# Antibody Fv mutations against small ribosomal subunit protein eS12

Target, eukaryotic eS12: MAEETSLVADKVPEPAVIDAVADAMPDSLEDALRIVLMKARETNGLICGLSEVTRALDRRTAHLCVLADDCEDEEYKKLVTALAKQNNIDLVSMDEREKLAQWAGLTRMAADGSVRKTLKCSCLAVRDFGERTKALDYLLSQLQ

Starting Fv, numbered sequentially along each chain: VH: QVQLTESGPGLVAPSQSLSITCTVSGFFLSLHSMHWVRQPPGKGLEWLVVIKSDGKTYYNSALKSRLSISKDNSKSQVFLKMNSLQTDDTAMYYCARLSSQGYWGQGTTLTVSS VL: DIELTQSPATLSVTPGDSVSLSCRASQSVDNKLHWYQQKSHESPRLLIKYAKILSSGIPSRFSGSGSGTDFTLSINSVETEDFGMYFCQQFYTKLPTFGGGTKLEIK

Co-folded model of the target and the binder:
């Protein structure tokens, strides 16, 4: 598909584009996670913020937690890890909080694809994945 | 629990090649960058190479012509190859996740000797 | 490549002394600098993160300061278990580099 890049050259994708991408087989675990988080955001299934994530883990309203490795708050990382383990919630670490923020839609993109504004996001929880998709199926199969 | 374990040949003759493996557990290799670092006996740490989560690689420029790195995400393994070994390549070789957590393996010794 | 210069190369002290180890970068690395301790026959141990943040399990006698190009690791009242090598490492670029190290040894 020679023209695919023109379709995704824009900023945050429209919901219909997210739905189509989520129904395709993802290229990697990283792509699957990114797509699932974008889909959950569009269905109001993401929990952002340090206190809000902690409460969701404690109350078991989260199904998945994603924690950035470069979070500078070591005590927070310990707390999130302990709560996820205690409550049998899948915890996935990834290398960069800026990447996580981008996937959660906490950035604004310029027309040329450059980042215009980034909000900080070291940790996310997912309370609702939305519809079952190939990206979600792939992600869940890897978390077993 | 994050764990990193190196394995390698131990002793290799000059001019031959090194192949060492880092096996990881406790995290998804597809979501993190992995590094190789070496330390000659009695000397400091020398960074060799990184493989990023997406597979992009960056090499120490002084060694780039002799190094290659690859990984197998499904086996949770990272591979280092180094060609044209000489005696001054004798060192402890570490794999590391050099993020803010600072995870290192225990290292594997390579001796290059006739 | 960003060069990290550590000084002194060797520091001979008596337990109970307070010491400072220097790491100077060839260009600014902001706060993207870690300090490692390495005892004989062991892997490096992360001591100080982001120039100033004490890693988990590290005694409070260790502290870090500095930003940009000049960084200091301080040990208040050196204990016998503190002798060994200390390295700084920058992660400002995709090509991390290490300082040459400072050996802390008993006088």
């Amino acid at each position: 598909m020679a023209e695919e890049t023109s379709l995704v050259a824009d900023k945050v994708p429209e919901p219909a584009v997210i739905d189509a991408v989520a129904d395709a087989m993802p290229d990697s675990l990283e792509d699957a996670l990114r797509i699932v988080l974008m889909k959950a955001r569009e269905t109001n299934g993401l929990i952002c913020g340090l206190s809000e994530v902690t409460r969701a883990l404690d109350r078991r309203t989260a199904h998945l937690c994603v924690l950035a490795d470069d979070c500078e708050d070591e005590e927070y990382k310990k707390l999130v890890t302990a709560l996820a383990k205690q409550n049998n919630i899948d915890l996935v670490s990834m290398d960069e909080r800026e990447k996580l923020a981008q996937w959660a839609g906490l950035t604004r993109m310029a027309a040329d694809g450059s980042v215009r504004k980034t909000l900080k996001c070291s940790c996310l929880a997912v309370r609702d994945f939305g519809e079952r998709t190939k990206a979600l199926d792939y992600l869940l199969s890897q978390l077993q | 629990q994050v764990q990193l374990t190196e394995s390698g040949p131990g002793l290799v003759a000059p001019s031959q090649s090194l192949s060492i493996t880092c096996t990881v557990s406790g995290f998804f290799l597809s979501l993190h960058s992995m590094h190789w670092v070496r330390q000659p006996p009695g000397k400091g740490l020398e960074w060799l190479v990184v493989i990023k989560s997406d597979g992009k690689t960056y090499y120490n420029s002084a060694l780039k012509s002799r190094l290659s790195i690859s990984k197998d995400n499904s086996k949770s393994q990272v591979f280092l190859k180094m060609n044209s070994l000489q005696t001054d390549d004798t060192a402890m070789y570490y794999c590391a996740r050099l993020s803010s957590q600072g995870y290192w393996g225990q290292g594997t010794t390579l001796t290059v000797s006739s | 490549d960003i060069e990290l210069t550590q000084s002194p190369a060797t520091l001979s002290v008596t337990p109970g002394d307070s010491v400072s180890l220097s790491c100077r970068a060839s260009q600014s690395v902001d706060n993207k600098l870690h300090w490692y301790q390495q005892k004989s026959h062991e892997s490096p141990r992360l001591l100080i993160k982001y120039a100033k943040i004490l890693s988990s399990g590290i005694p409070s006698r260790f502290s870090g300061s500095g930003s940009g190009t000049d960084f200091t690791l301080s040990i208040n009242s050196v204990e016998t278990e503190d002798f060994g090598m200390y390295f700084c490492q920058q992660f400002y670029t995709k090509l991390p580099t290490f300082g040459g190290g400072t050996k802390l040894e008993i006088k």

All structures and binding effects here came from computer prediction, not laboratory measurement.

## Heavy S100G

The binder was altered by heavy S100G in CDR-H3, and its predicted grip stayed about the same. Ser100 had hydrogen-bonded to target Lys77 and the backbone of target Asp69, whereas glycine only brushed target Asp69 and Asp70. Those bonds seemed dispensable. The starting design remained the current lead.

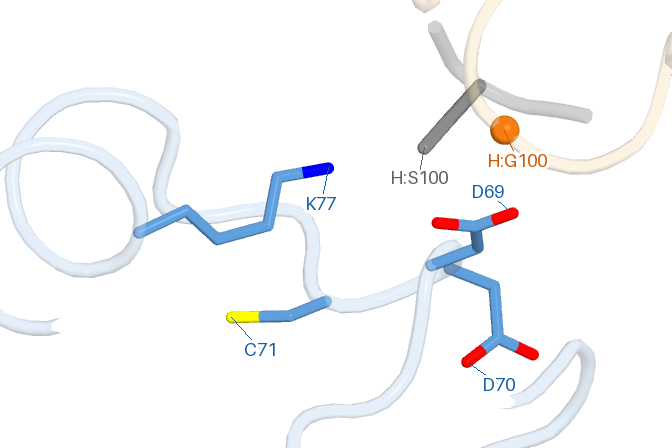
Heavy S100G near target Asp69, Asp70 and Lys77, with the old side chain gray, the new one orange and target residues blue. The close-ups each come from a single predicted structure, whose polar contacts are dashed; the text follows the consensus of the predictions, so the two can differ.

## Heavy S100G and light S55D

Pairing heavy S100G with light S55D was a predicted upgrade to binding. Gly100 again gave up the serine's hydrogen bonds, and heavy Leu31 lost its packing against target Leu29. Light residue 55, in CDR-L2, made no lasting target contact as serine or aspartate. Since S100G alone had been neutral, the gain presumably came from S55D or the combination, though the contacts did not explain it. This variant became the current lead.

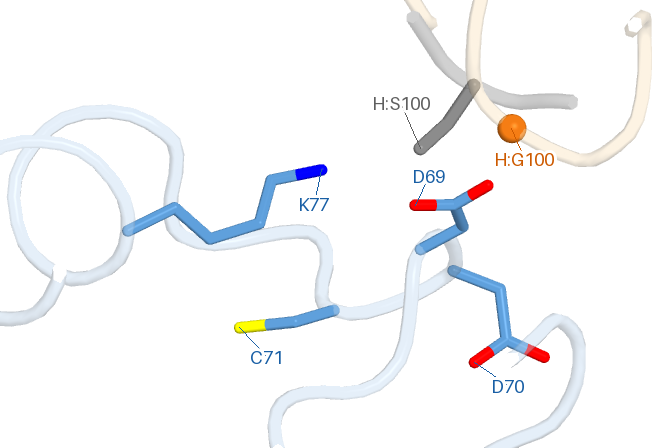
Heavy S100G near target Asp69, Asp70, Cys71 and Lys77.

## Heavy L31V

Carrying heavy L31V in CDR-H1, the binder was predicted to bind far worse than the current lead. Leu31 had packed against target Glu30, Leu33 and Met94. Valine kept the backbone hydrogen bond to target Asp95 but no longer reached Leu33, and heavy Phe28 lost contact with target Gln142. The shorter side chain probably underfilled this hydrophobic patch, and leucine stayed.

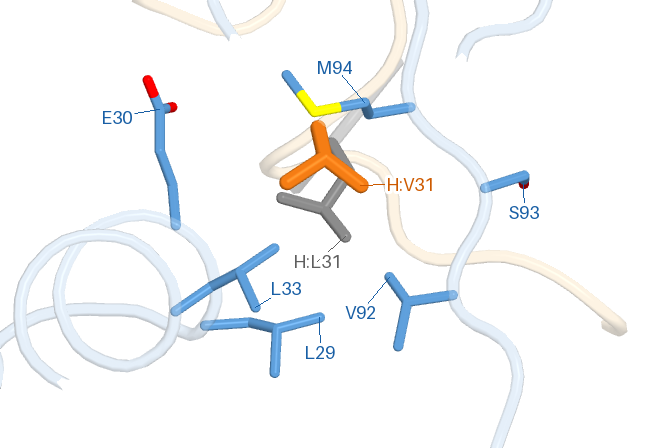
Heavy L31V among target Leu29, Glu30, Leu33 and Met94.

## Heavy F27L

The heavy F27L variant was expected to bind less tightly than the current lead. Phe27 in CDR-H1 had only grazed target Ser93, and leucine made no stable contact. Heavy Leu31 gained contact with target Leu29, and heavy His32 and Ser33 with target Asp95, but heavy Phe28 left target Gln142. The Phe27 ring may have supported the loop's shape, and it was kept.

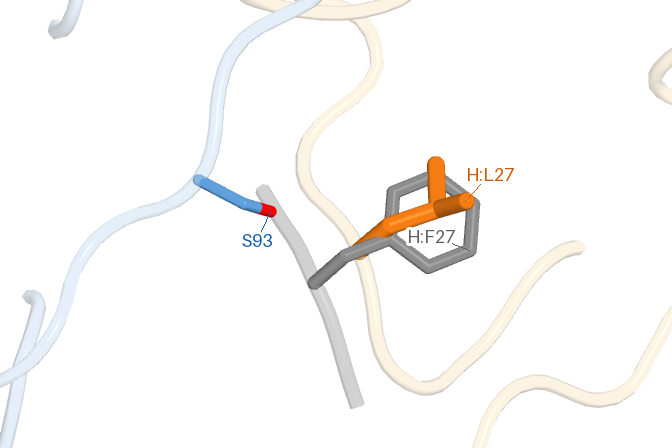
Heavy F27L beside target Ser93.

## Heavy L31Q and G100A

Together, heavy L31Q and G100A appeared to impair predicted binding severely. No reliable pose emerged, so the new contacts could not be read. Polar glutamine plausibly suited target Leu33 and Met94 less than leucine had, but the methyl group added at CDR-H3 position 100 could also have contributed. Both were dropped.

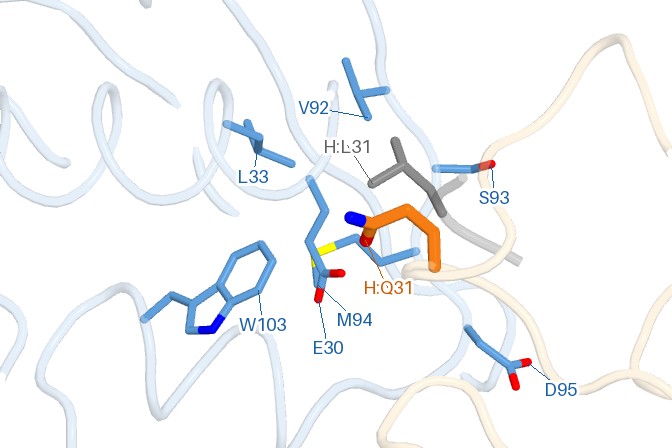
Heavy L31Q near target Glu30, Leu33, Met94 and Asp95.

## Heavy F28Y

Heavy F28Y in CDR-H1 left the modelled grip roughly as it was. Phe28 had lain against target Leu29, Val92, Gln142 and Leu143. Tyrosine still packed against both leucines, lost Val92 and hydrogen-bonded to the Gln142 backbone. The new bond may have offset the lost packing. The current lead kept phenylalanine.

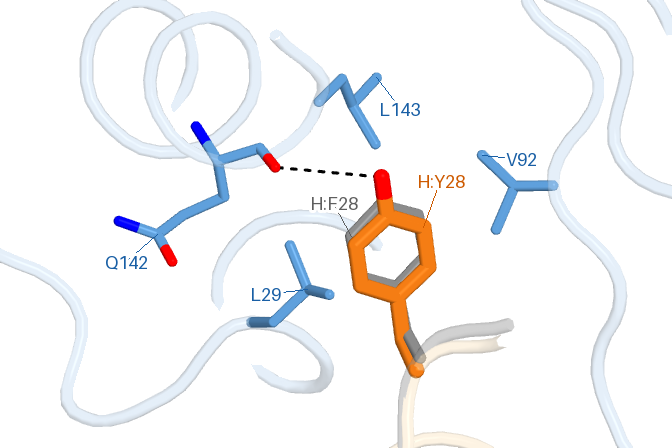
Heavy F28Y among target Leu29, Val92, Gln142 and Leu143.

## Heavy S99N

Heavy S99N in CDR-H3 counted as an upgrade to computed binding. In the current lead, Ser99 had hydrogen-bonded to the backbone of target Asp95. Asparagine kept that bond, added one to the Asp95 side chain and packed against it. Its longer reach and amide donor likely suited the carboxylate. This variant became the current lead.

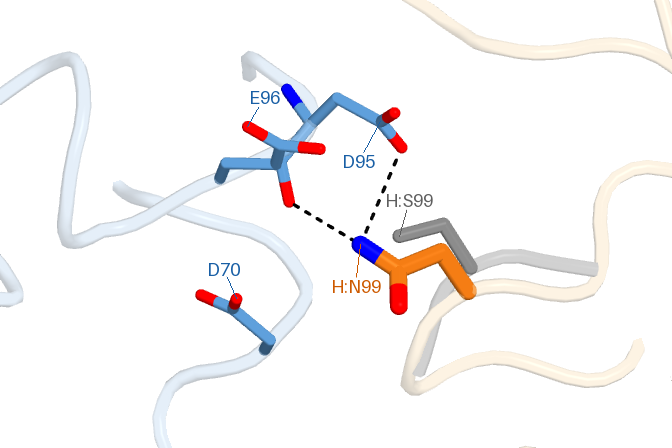
Heavy S99N near target Asp70, Asp95 and Glu96.

## Heavy S53Y

With heavy S53Y in CDR-H2, the binder was modelled as binding worse than the current lead. Ser53 had hydrogen-bonded to target Glu30 and Lys99. Tyrosine instead packed against target Asp95, Glu96 and Lys99 and hydrogen-bonded to Glu96. A bulky ring among charged residues was apparently a poor exchange for the small hydroxyl's bonds, so serine stayed.

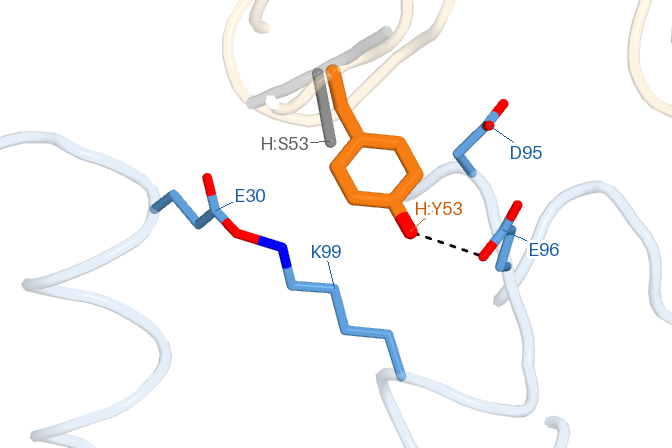
Heavy S53Y among target Glu30, Asp95, Glu96 and Lys99.

## Light P96S

The light P96S variant was expected to bind about as well as the current lead. Neither residue at this CDR-L3 position held a target contact. Elsewhere, light Lys32 lost its salt bridge to target Glu72, light Ile53 moved from target Glu74 to Glu72, and light Asp55 came near the like-charged Glu74. These shifts seemed to matter little overall, and the mutation was not kept.

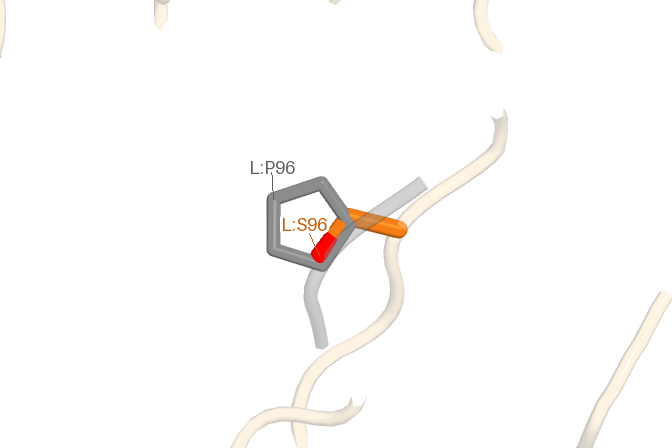
Light P96S, with no target residue close enough to draw.

## Heavy S30A

Heavy S30A in CDR-H1 appeared to improve binding in the predictions. Serine and alanine alike only skimmed target Leu29 and Glu30, and heavy His32 lost a hydrogen bond to the backbone of target Ser93. The contacts did not account for the gain, although removing an unpaired hydroxyl may have helped. This variant became the current lead.

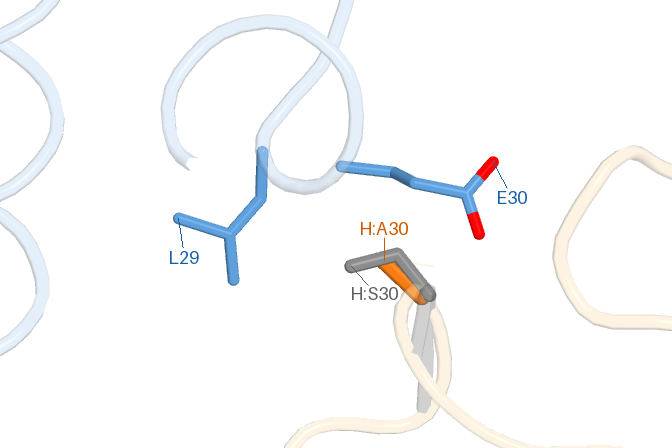
Heavy S30A beside target Leu29 and Glu30.

## Heavy S33K and light K32Y

The binder was altered by heavy S33K and light K32Y, and its predicted grip loosened sharply. In CDR-H1, Ser33 had hydrogen-bonded to target Asp95. Lysine made a backbone hydrogen bond there and a salt bridge to target Glu96, but heavy Lys52 lost its own bridge to Glu96, and heavy Asn99 lost its hold on the Asp95 side chain.

In CDR-L1, tyrosine removed the proximity of light Lys32 to like-charged target Arg97, but also its salt bridge to target Glu72. The new heavy-chain lysine may have displaced useful partners, though neither mutation was tested alone. Both were dropped.

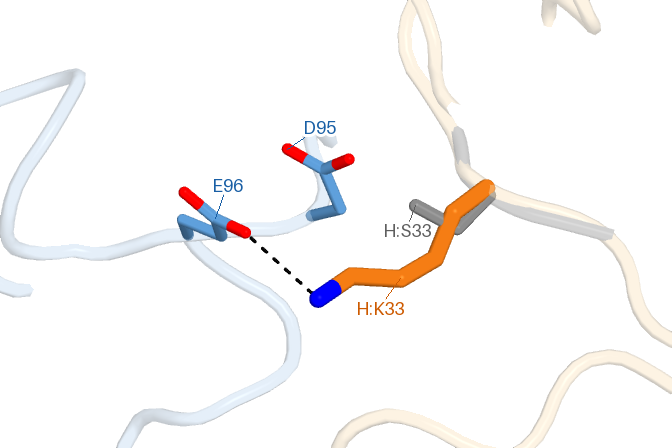
Heavy S33K beside target Asp95 and Glu96.

## Heavy R97I

Heavy R97I in CDR-H3 was a major downgrade to predicted binding. Arginine had formed a salt bridge with target Asp69, which isoleucine scarcely reached. Heavy Asn99 also lost its side-chain bond and packing with target Asp95, while light Tyr50 gained packing against target Asp70. Losing the positive charge at this acidic loop was the likely cause, and arginine stayed.

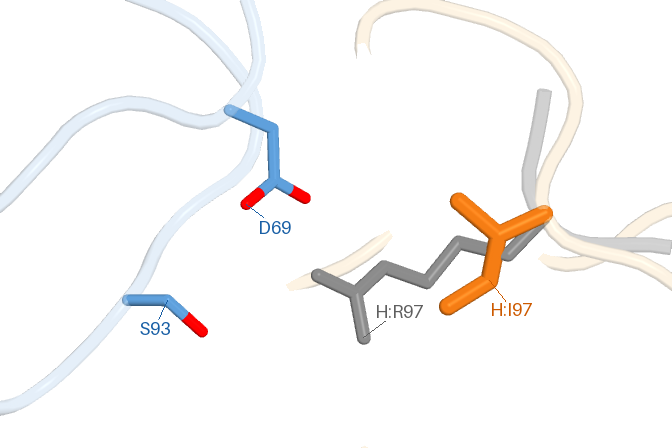
Heavy R97I near target Asp69 and Ser93.

## Heavy N99S

Carrying the reversion heavy N99S, the binder was computed to bind worse than the current lead. Serine retained only the bond to the backbone of target Asp95, giving up asparagine's side-chain bond and packing. Heavy His32 regained its bond to the target Ser93 backbone, apparently without compensating. This agreed with the earlier S99N result, and asparagine stayed.

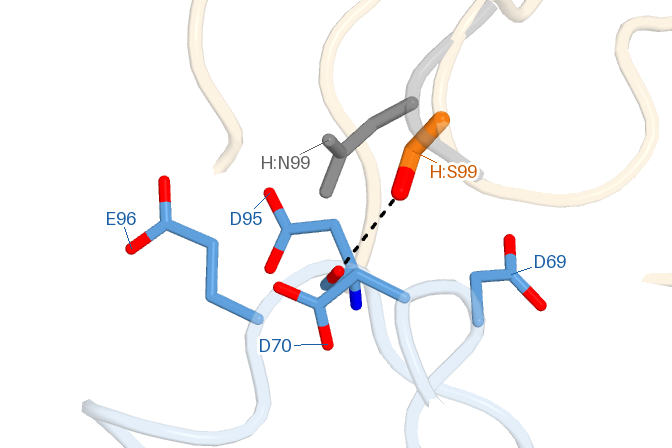
Heavy N99S near target Asp69, Asp70, Asp95 and Glu96.

## Heavy R97N

The heavy R97N variant was predicted to bind less tightly than the current lead. The salt bridge to target Asp69 gave way to glancing contacts with Asp69 and target Asp95, and the pose shifted. Heavy His32 and Ser33 gained contacts with Asp95, while light Lys32 lost its bridge to target Glu72. Polar asparagine seemed less costly than isoleucine but could not replace the charge, so it was dropped.

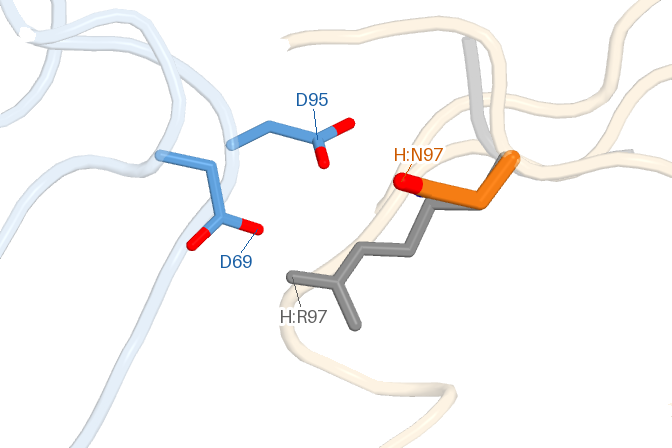
Heavy R97N near target Asp69 and Asp95, with the old binder laid onto the new pose.

## Heavy F28W

Heavy F28W appeared to impair modelled binding. Tryptophan kept phenylalanine's packing against target Leu29, Gln142 and Leu143 and also reached target Val92 and Leu139. However, heavy Leu31 lost contact with Leu29, and heavy Ser53 lost its bond to target Glu30. The larger ring may have pushed these residues out of place. Phenylalanine stayed.

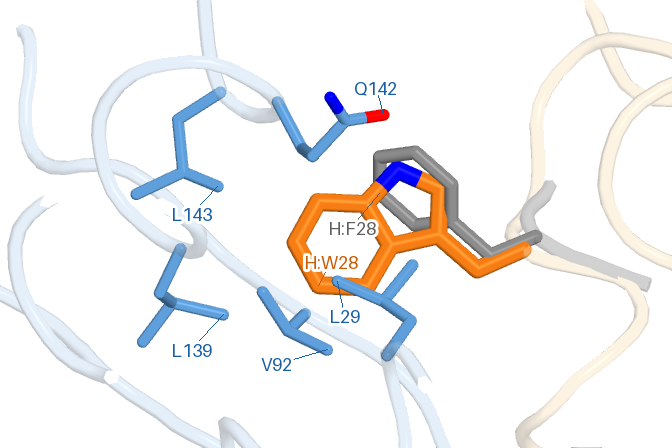
Heavy F28W among target Leu29, Val92, Leu139, Gln142 and Leu143.

## Heavy D54H and N99D

Heavy D54H and N99D together weakened the predicted grip greatly. Position 54 in CDR-H2 only grazed target Glu30 with either residue. Asp99 lost asparagine's bonds to target Asp95 and sat loosely near target Asp69, Asp70 and Asp95. Repulsion among these carboxylates was plausible, although the pairing left each mutation's share unknown. Neither was kept.

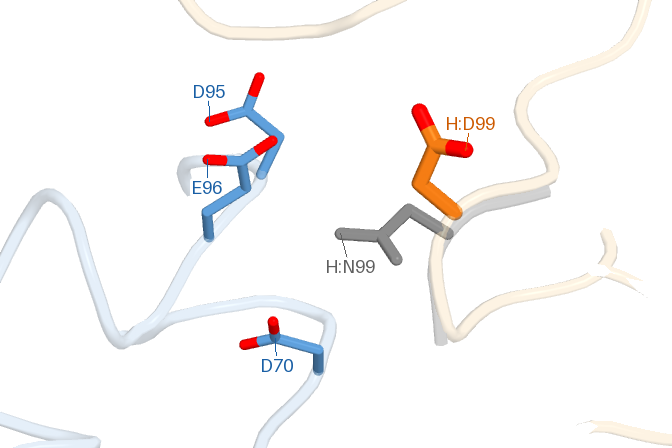
Heavy N99D near target Asp70, Asp95 and Glu96.

## Final design

The best design carried heavy S30A, S99N and S100G with light S55D. It was predicted to bind far better than the start, with a confidently modelled interface.

Final sequence: VH: QVQLTESGPGLVAPSQSLSITCTVSGFFLALHSMHWVRQPPGKGLEWLVVIKSDGKTYYNSALKSRLSISKDNSKSQVFLKMNSLQTDDTAMYYCARLNGQGYWGQGTTLTVSS VL: DIELTQSPATLSVTPGDSVSLSCRASQSVDNKLHWYQQKSHESPRLLIKYAKILDSGIPSRFSGSGSGTDFTLSINSVETEDFGMYFCQQFYTKLPTFGGGTKLEIK

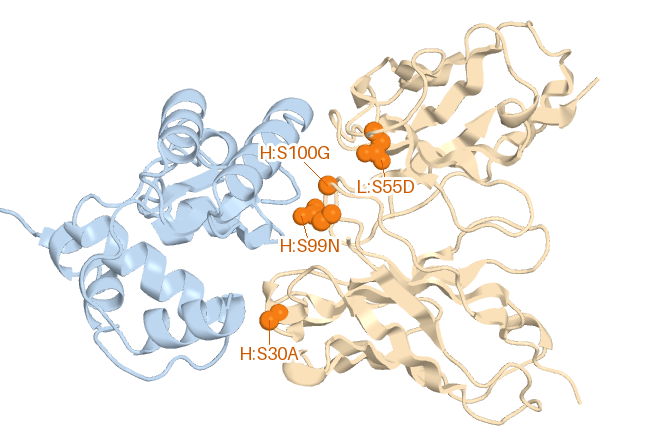
The final complex, with the target pale blue, the binder pale orange and the side chains that differ from the start as orange spheres.

## What eS12 wants from a binder

On the hydrophobic patch formed by target Leu29, Leu33, Met94 and Leu143, the predictions favored a close fit: leucine at heavy 31 and phenylalanine or tyrosine at heavy 28, with heavy Phe27 alongside. Smaller residues at 27 or 31 and tryptophan at 28 fared worse.

At the acidic loops, they favored positive charges and hydrogen-bond donors, above all heavy Arg97 for target Asp69 and heavy Asn99 for target Asp95. Small, polar heavy Ser53 suited target Glu30 and Lys99. The final model also paired heavy Ser33 with Asp95, heavy Lys52 with Asp95 and Glu96, and light Lys32 and Lys49 with target Glu72 and Glu74, although these were not mutated singly. Heavy Ala30 and the pairing of heavy Gly100 with light Asp55 were favored for reasons the contacts left unclear.

The predictions argued against removing the charge at heavy 97, adding a bulky ring at heavy 53 or gaining contacts at the expense of established ones. Aspartate at heavy 99 and lysine at heavy 33 remained suspect, having appeared only in double mutants.